Client: The target is an SRPBCC family protein from uncultured Litoreibacter sp.

Target sequence: MSTTQATVTVARHHDKLVAILTQPVNAPKPTIWQVMTDHPGYADVADNLSKVEVLSGEGLGMQRRCAGPKGESWGETCDHFVEGQSFGFRVHTDAPDYPYPFAAIHGEWRIVDLDDGAGFEIEIHITPKGSWFSKLMIRLVAVPKFKSVLLTLGQGWAARMEQDTAS

Starting minibinder: MSSSSSSLREEKEKLFARWFRFIFQDDSEFQLARLERLIAAASGSGGGGGARSEYYERRYQRVKRQRRRRRRRNERLAAAFFRLFRALL

A model of the two together, with the target as the first chain:
């Protein structure tokens, strides 16, 4: 008996990393949407986050601040939003205090139809700072790390979505 | 002119420090503490919390096992990374 499982693909491009998680969820699409748009609750399922705070706005143009457990923090801006379907965030990697070695990060979260029901996808585009050392580190280290982080995030959100449906 | 050379060194140091943080940061103690709280919260919510609580408990045990392996590996690799950093500076 086979079951649909989450998949993570991470592709290296010459100057970019593209990571896509596809996560099946046994929950109605409105529940998936409610959990994914609970921005403060995102911190509970992301390994690298201690807090997510909504600073201003809703939907398109919304500002949020993400923080890690050792005091690192950064801002993000919602740069597209389709109610009940998808949203995207641009990470403020250009801020002087951004703590990680990336020149650009963009994420998209979307609700999808899968063979056995509903699910969600997370697509993240990561551009390293332009140096041979960064390109080497992307190839050797970042690919497996982003795979693991995304898989953990997907499982955590799916668990919340499925539990909220049962209660 | 000499400040240009110093500024380049500072940018290399920032880049290496940011890669070091990305590669070697160990948040396992934070993760374990948070999972303990999530397990407790899910257990107290009534009959509807079982699947969520089971997920958090499995994740808790996974983090514990992986913490030991990661720490040993990171101790060995950090010295090599630091030597590379010094050689390229």
């Amino acid at each position: 008996m086979s079951t649909t499982q989450a998949t993570v693909t991470v592709a290296r491009h010459h100057d970019k990393l593209v990571a896509i998680l596809t996560q099946p969820v046994n929950a109605p699409k409105p529940t998936i949407w409610q959990v994914m748009t609970d921005h403060p609750g995102y911190a509970d399922v992301a390994d690298n986050l201690s807090k997510v705070e909504v600073l201003s706005g809703e939907g398109l143009g919304m500002q949020r601040r993400c923080a890690g457990p050792k005091g690192e923090s950064w801002g993000e801006t919602c740069d597209h939003f389709v109610e009940g379907q998808s949203f995207g965030f641009r990470v403020h990697t250009d801020a002087p205090d951004y703590p990680y070695p990336f020149a650009a990060i963009h994420g998209e979260w979307r609700i999808v139809d899968l063979d056995d029901g509903a699910g969600f996808e997370i697509e993240i585009h990561i551009t390293p700072k332009g140096s041979w050392f960064s390109k080497l580190m992307i190839r050797l280290v970042a690919v497996p790390k982003f795979k693991s982080v995304l898989l953990t995030l997907g499982q955590g959100w799916a668990a919340r979505m499925e539990q909220d449906t049962a209660s | 002119m000499s400040s240009s050379s110093s500024s380049l060194r500072e940018e290399k140091e920032k880049l290496f420090a940011r890669w070091f943080r990305f590669i070697f940061q160990d948040d396992s103690e934070f993760q374990l503490a948070r999972l303990e709280r999530l397990i407790a919260a899910a257990s107290g919510s009534g009959g509807g919390g079982g699947a969520r609580s089971e997920y958090y408990e499995r994740r808790y045990q996974r983090v514990k096992r992986q913490r030991r392996r990661r720490r040993r590996r990171n101790e060995r690799l950090a010295a090599a990374f630091f030597r590379l950093f010094r050689a390229l500076l």

Consultant: Every structure and every gain, loss or tie discussed here is computed, not measured.

Client: What would you expect from R21F+G46H in the binder?

Consultant: Expect roughly unchanged binding, so the starting design remains the parent. In the binder's first helix, R21 forms a salt bridge with target E72 and rests against Y100. F21 trades the bridge for packing on target K70 and E72 while keeping Y100, apparently an even exchange. Position 46, in the second helix, makes no lasting contact either way.

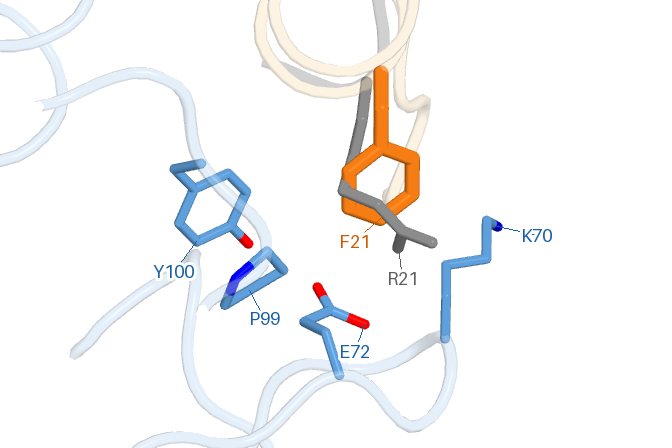
R21F near target K70, E72 and Y100, with the old side chain gray, the new one orange and target residues blue. Only one of the repeated predictions is pictured each time, with dashes for its possible hydrogen bonds; the text counts only contacts that most of the models share.

Client: Would you keep or drop R34Y?

Consultant: Drop it; predicted binding suffers. From the second helix, R34 hydrogen-bonds to the backbone of target A43, A46 and L49 and lies against D44. Tyrosine only grazes target A43 and S50. Arginine can donate hydrogen bonds to several backbone carbonyls at once, which a tyrosine hydroxyl probably cannot match.

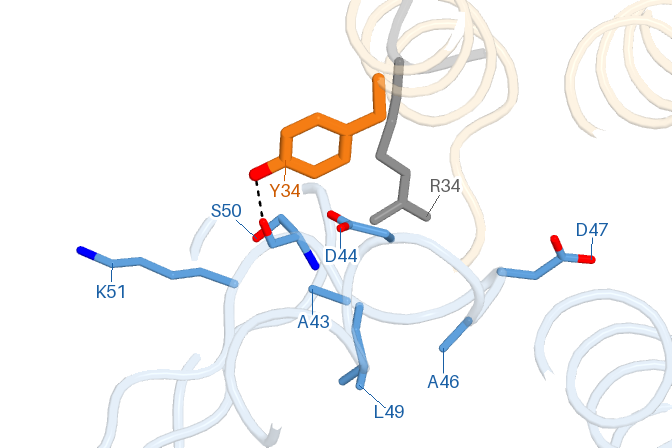
R34Y with target A43, D44, A46, L49 and S50.

Client: Is F22Q+Y55F an upgrade or a downgrade?

Consultant: A predicted downgrade, and the binder shifts position. F22, in the first helix, nestles among target Y100, P101, F102, A142, K145 and F146. Polar glutamine retains only Y100 and adds a hydrogen bond to E72. In the third helix, Y55F removes the hydroxyl and the hydrogen bonds to the backbone of target T152 and G156. Either substitution could be responsible.

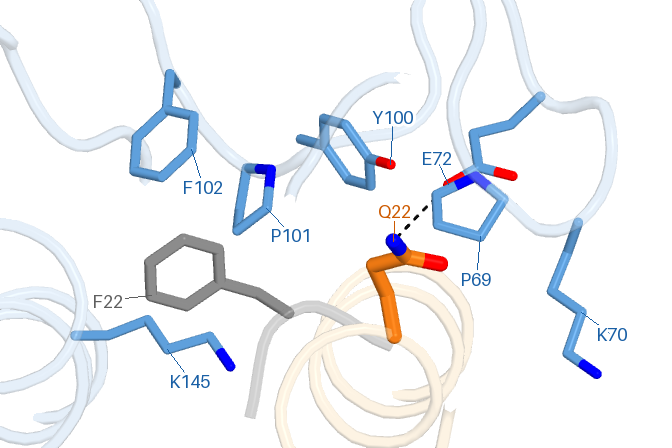
F22Q with target E72, Y100, P101, F102 and K145.

Client: Does binding rise after F22M?

Consultant: No, it falls in the prediction. Methionine keeps much of the hydrophobic site, including target P101, F102, A142 and F146, but loses the packing on Y100 and K145. I infer that a flexible chain fills this aromatic-lined space less well than a flat ring.

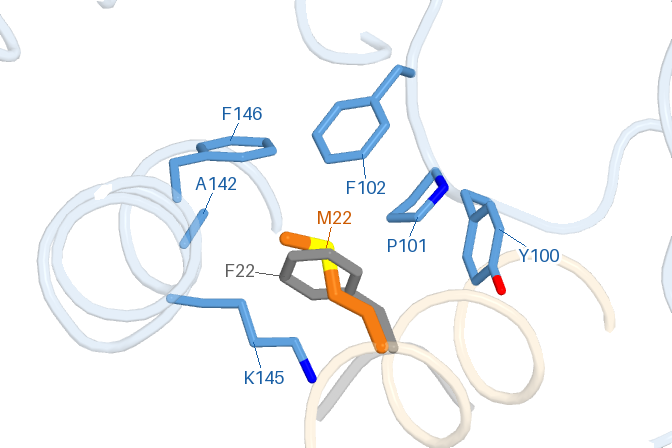
F22M among target Y100, P101, F102, A142, K145 and F146.

Client: What should I expect from R34D+Y55D?

Consultant: Expect much weaker binding, with the binder displaced. D34 loses arginine's backbone hydrogen bonds and merely brushes target S50, while D55 gives up tyrosine's hold on the target helix around G156. Aspartate is short, and at 34 its charge probably clashes with target D44 and D47. The blame cannot be divided between the substitutions.

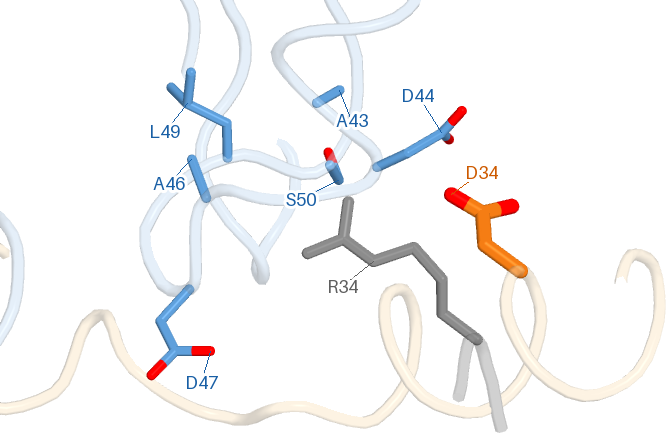
R34D with target A43, D44, A46, D47, L49 and S50.

Client: Keep or drop L15Y?

Consultant: Either way; predicted binding hardly moves, and the parent stays. L15, in the first helix, leans on target K129. Tyrosine keeps that, reaches P101 and hydrogen-bonds to S134. However, binder W19 loses its own bond to S134 and its contact with F102, so the gains may simply cancel.

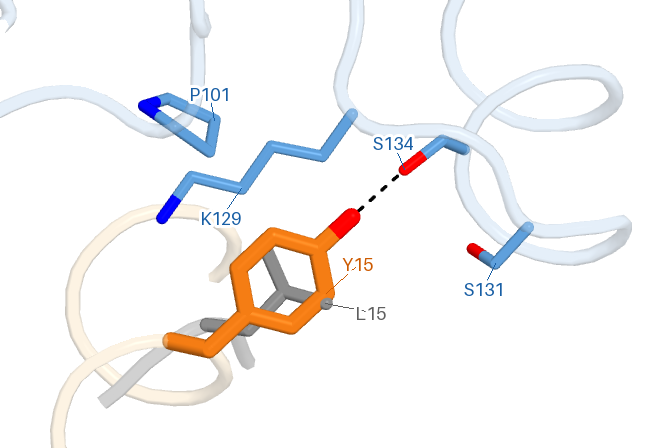
L15Y beside target P101, K129 and S134.

Client: Is G48R an upgrade or a downgrade?

Consultant: Neither; the prediction is a sideways move. G48, in the loop before the third helix, hydrogen-bonds through its backbone to target Q163. Arginine instead touches S167, the target's last residue. This peripheral contact seems to matter little.

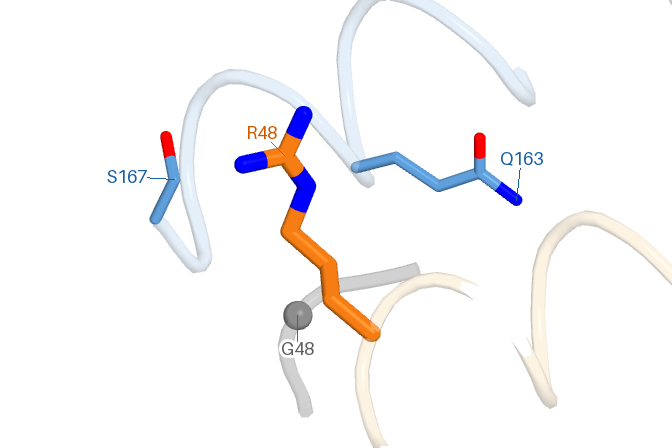
G48R near target Q163 and S167.

Client: Does R18L raise binding?

Consultant: No, computed binding stays flat. R18, in the first helix, hydrogen-bonds to the backbone of target P96 and Y98 and lies along P99, Y100 and P101, but sits close to the positive K129. Leucine loses the bonds, keeps the packing and adds contact with K129. Relief from charge repulsion may offset the loss.

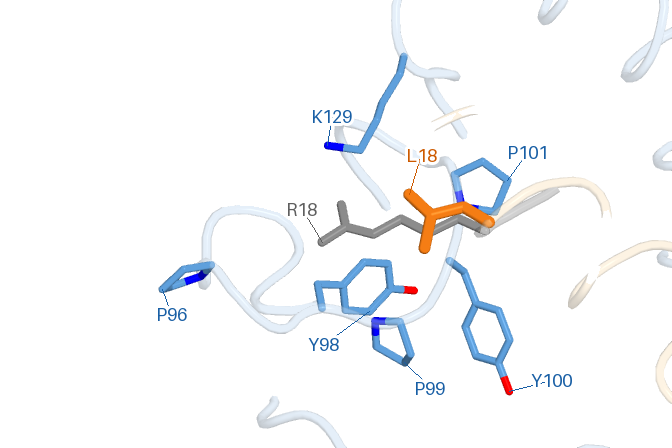
R18L with target P96, Y98, P99, Y100, P101 and K129.

Client: What would you expect of R21E?

Consultant: Weaker binding, likely. Glutamate pairs with target K70 instead of E72 and leaves Y100, while binder F22 loses contact with target P101. The missing E72 bridge is a poor explanation, since it also vanishes in the neutral variants. Lost packing, or a negative charge near E72, is more plausible.

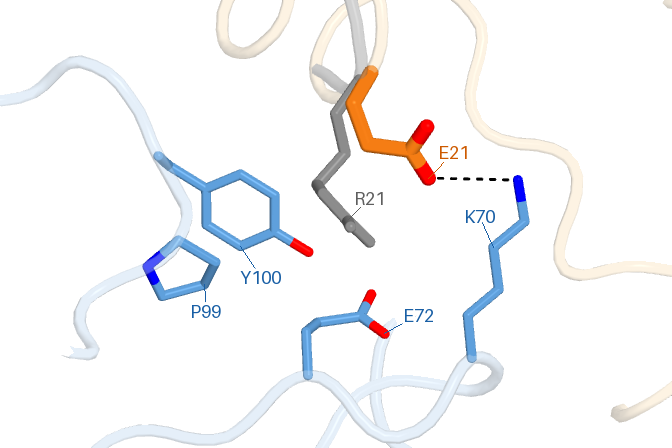
R21E with target K70, E72 and Y100.

Client: Would you keep W19D?

Consultant: Drop it; modelled binding suffers and the binder moves. W19, in the first helix, spreads across target P101, F102, F133, S134, M137 and I138, and hydrogen-bonds to S134. Aspartate touches only P101. A small charged group is probably a poor cover for this broad, mostly hydrophobic surface.

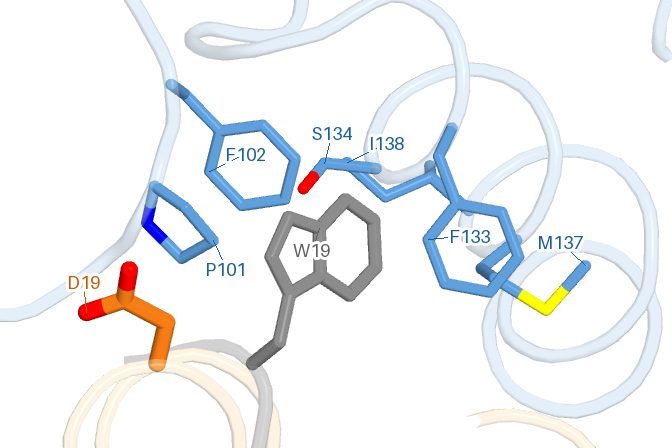
W19D against target P101, F102, F133, S134, M137 and I138.

Client: Is E11D+Q25V an upgrade or a downgrade?

Consultant: A predicted upgrade, and it becomes the parent. Position 11, in the first helix, has no stable target contact before or after. Q25, in the loop that follows, touches target K70 and hydrogen-bonds to E72, whereas valine only skims the surface. The new contacts come from its neighbors: the backbones of binder I23 and F24 bond to target K145 and K70 respectively, and binder D26 forms a salt bridge with K145. Valine may reshape the loop, but neither substitution is tested alone.

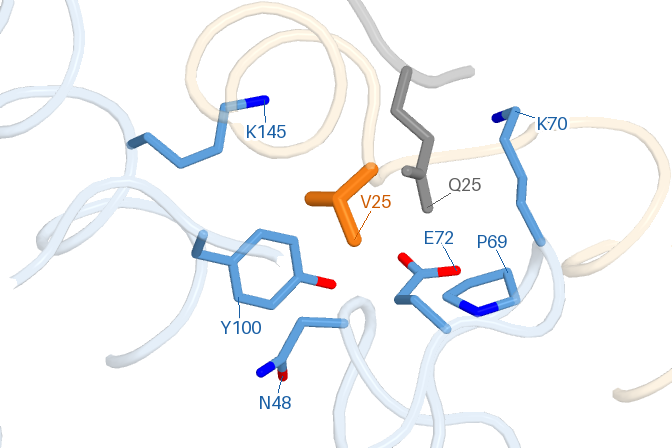
Q25V near target P69, K70, E72, Y100 and K145.

Client: On that new parent, does binding rise after W19F?

Consultant: No, predicted binding falls sharply. The variant has no reliable placement on the target, so its contacts cannot be read. Phenylalanine is smaller than tryptophan and lacks the ring NH that can bond to target S134. Taken with W19D, this suggests the site needs tryptophan's size, its donor or both.

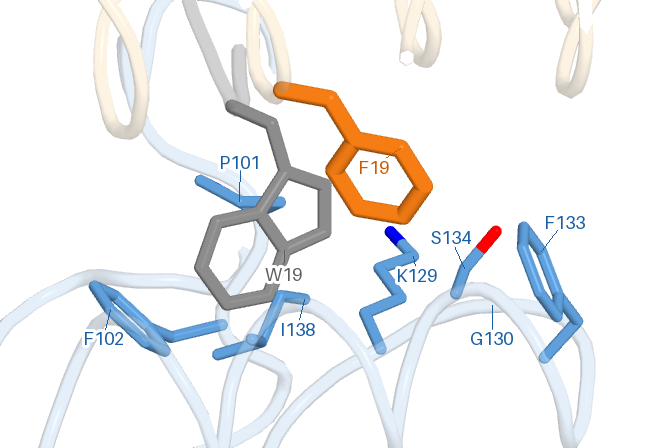
W19F with target P101, F102, F133, S134 and I138.

Client: What would you expect from R52L?

Consultant: Expect stronger binding, probably, and this is now the parent. R52, in the third helix, has a salt bridge with target D164 but sits near the like-charged R160. Leucine gives up the bridge and packs against target A159, R160 and Q163. Replacing repulsion with nonpolar contact along that helix appears to be worth more than the ion pair.

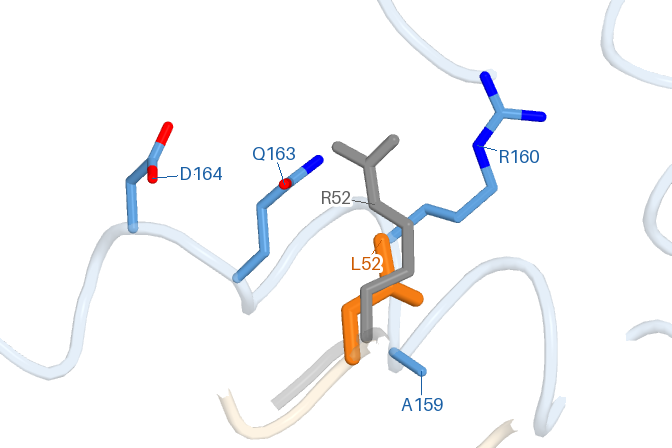
R52L with target A159, R160, Q163 and D164.

Client: Keep or drop Y55H?

Consultant: Drop it; computed binding weakens. Y55 lies over target Q155, G156 and A159 and hydrogen-bonds to the G156 backbone. Histidine keeps Q155 and A159 but loses G156 entirely. Glycine leaves the helix backbone exposed, and tyrosine's longer ring and hydroxyl seem better able to reach it.

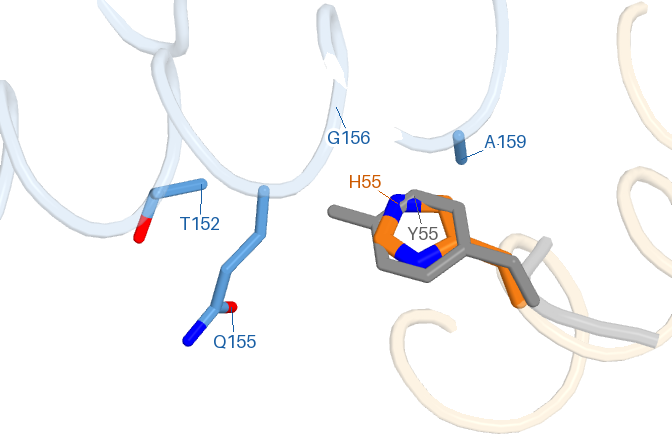
Y55H beside target Q155, G156 and A159.

Client: Is R21F alone an upgrade or a downgrade on this parent?

Consultant: A predicted downgrade. Here R21 hydrogen-bonds to the backbone of target P99 and packs on E72, P99 and Y100. Phenylalanine leaves P99 for K70, and the contacts that binder I23, F24 and D26 gained with E11D+Q25V disappear. That may be why a substitution tolerated earlier, alongside G46H, is costly now.

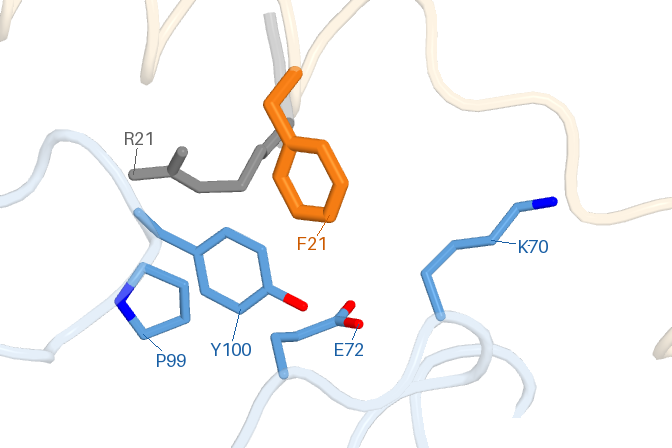
R21F with target K70, E72, P99 and Y100.

Client: Does binding rise with R18A+R21F?

Consultant: No, it is predicted to fall. Alanine at 18 touches only target P101, losing arginine's backbone bonds and remaining packing. F21 again leaves target P99, and the same contacts around the loop disappear. Since R21F is unfavorable alone, the cost of R18A is unclear.

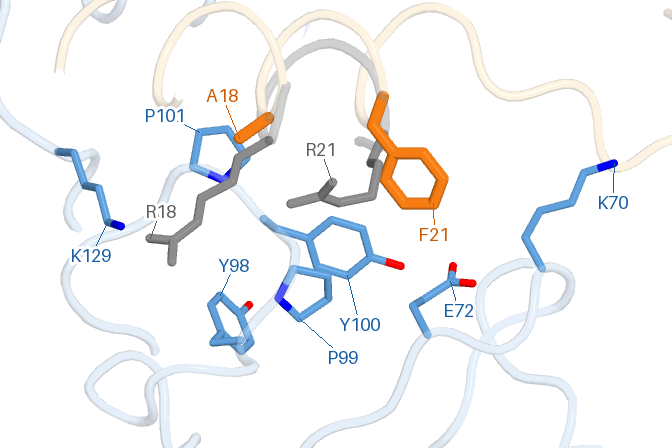
R18A+R21F with target K70, E72, Y98, P99, Y100 and P101.

Client: What would you expect from A17R+R21F?

Consultant: Weaker binding, likely. Position 17, in the first helix, does not engage the target as alanine or arginine. F21 sits as before, and binder I23 and F24 again lose their backbone bonds. R21F is probably enough to explain the result.

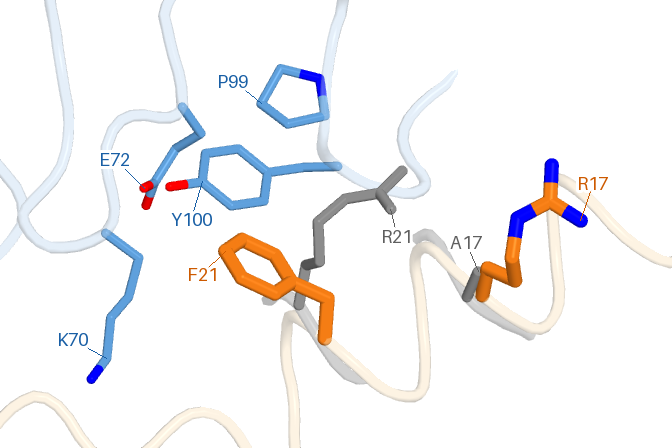
R21F in the A17R+R21F variant, with target K70, E72, P99 and Y100.

Client: Would you keep or drop R18W+L88I?

Consultant: Drop it; predicted binding suffers badly. W18 loses the bonds to target P96 and Y98 and lies on Y100, P101 and F102, while binder W19 loses P101 and its bond to S134. I88, near the end of the third helix, touches target W132 and F133 just as leucine does. Since R18L sheds the same bonds harmlessly, I suspect the bulky ring crowds W19, though L88I cannot be cleared.

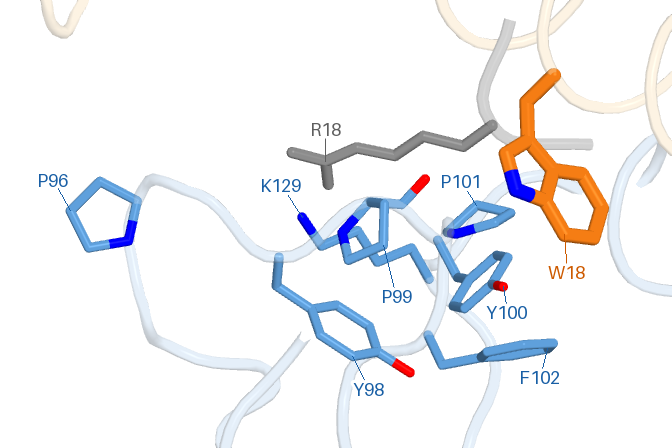
R18W with target P96, Y98, Y100, P101 and F102.

Client: Which design comes out best?

Consultant: The one carrying E11D+Q25V+R52L, which has a confidently modelled interface and is predicted to bind far better than the start.

Final sequence: MSSSSSSLREDKEKLFARWFRFIFVDDSEFQLARLERLIAAASGSGGGGGALSEYYERRYQRVKRQRRRRRRRNERLAAAFFRLFRALL

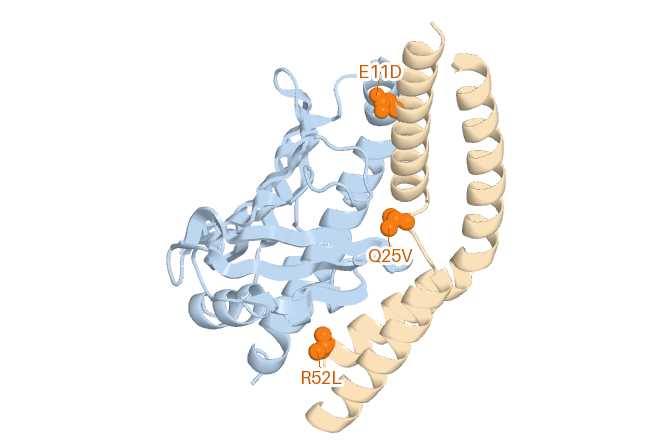
The final complex, with the target pale blue, the binder pale orange and the side chains that differ from the start as orange spheres.

Client: So what does this target want from a binder?

Consultant: The predictions favor large aromatics on the hydrophobic surface around target P101, F133, I138 and F146: tryptophan at binder 19 and phenylalanine at 22. They favor arginine at 34 for the backbone of target A43, A46 and L49, tyrosine at 55 over target G156, and nonpolar leucine at 52 beside target R160. D11 and V25 are favored as a pair, with R21 retained, apparently supporting the contacts with target K70 and K145.

Binder positions 15 and 48 tolerate the substitutions tried, and 18 accepts leucine, at least in the starting design. The predictions argue against smaller or more flexible residues at 19, 22 and 55, against replacing R34, against glutamate or, in the final design, phenylalanine at 21, and tentatively against a bulky ring at 18.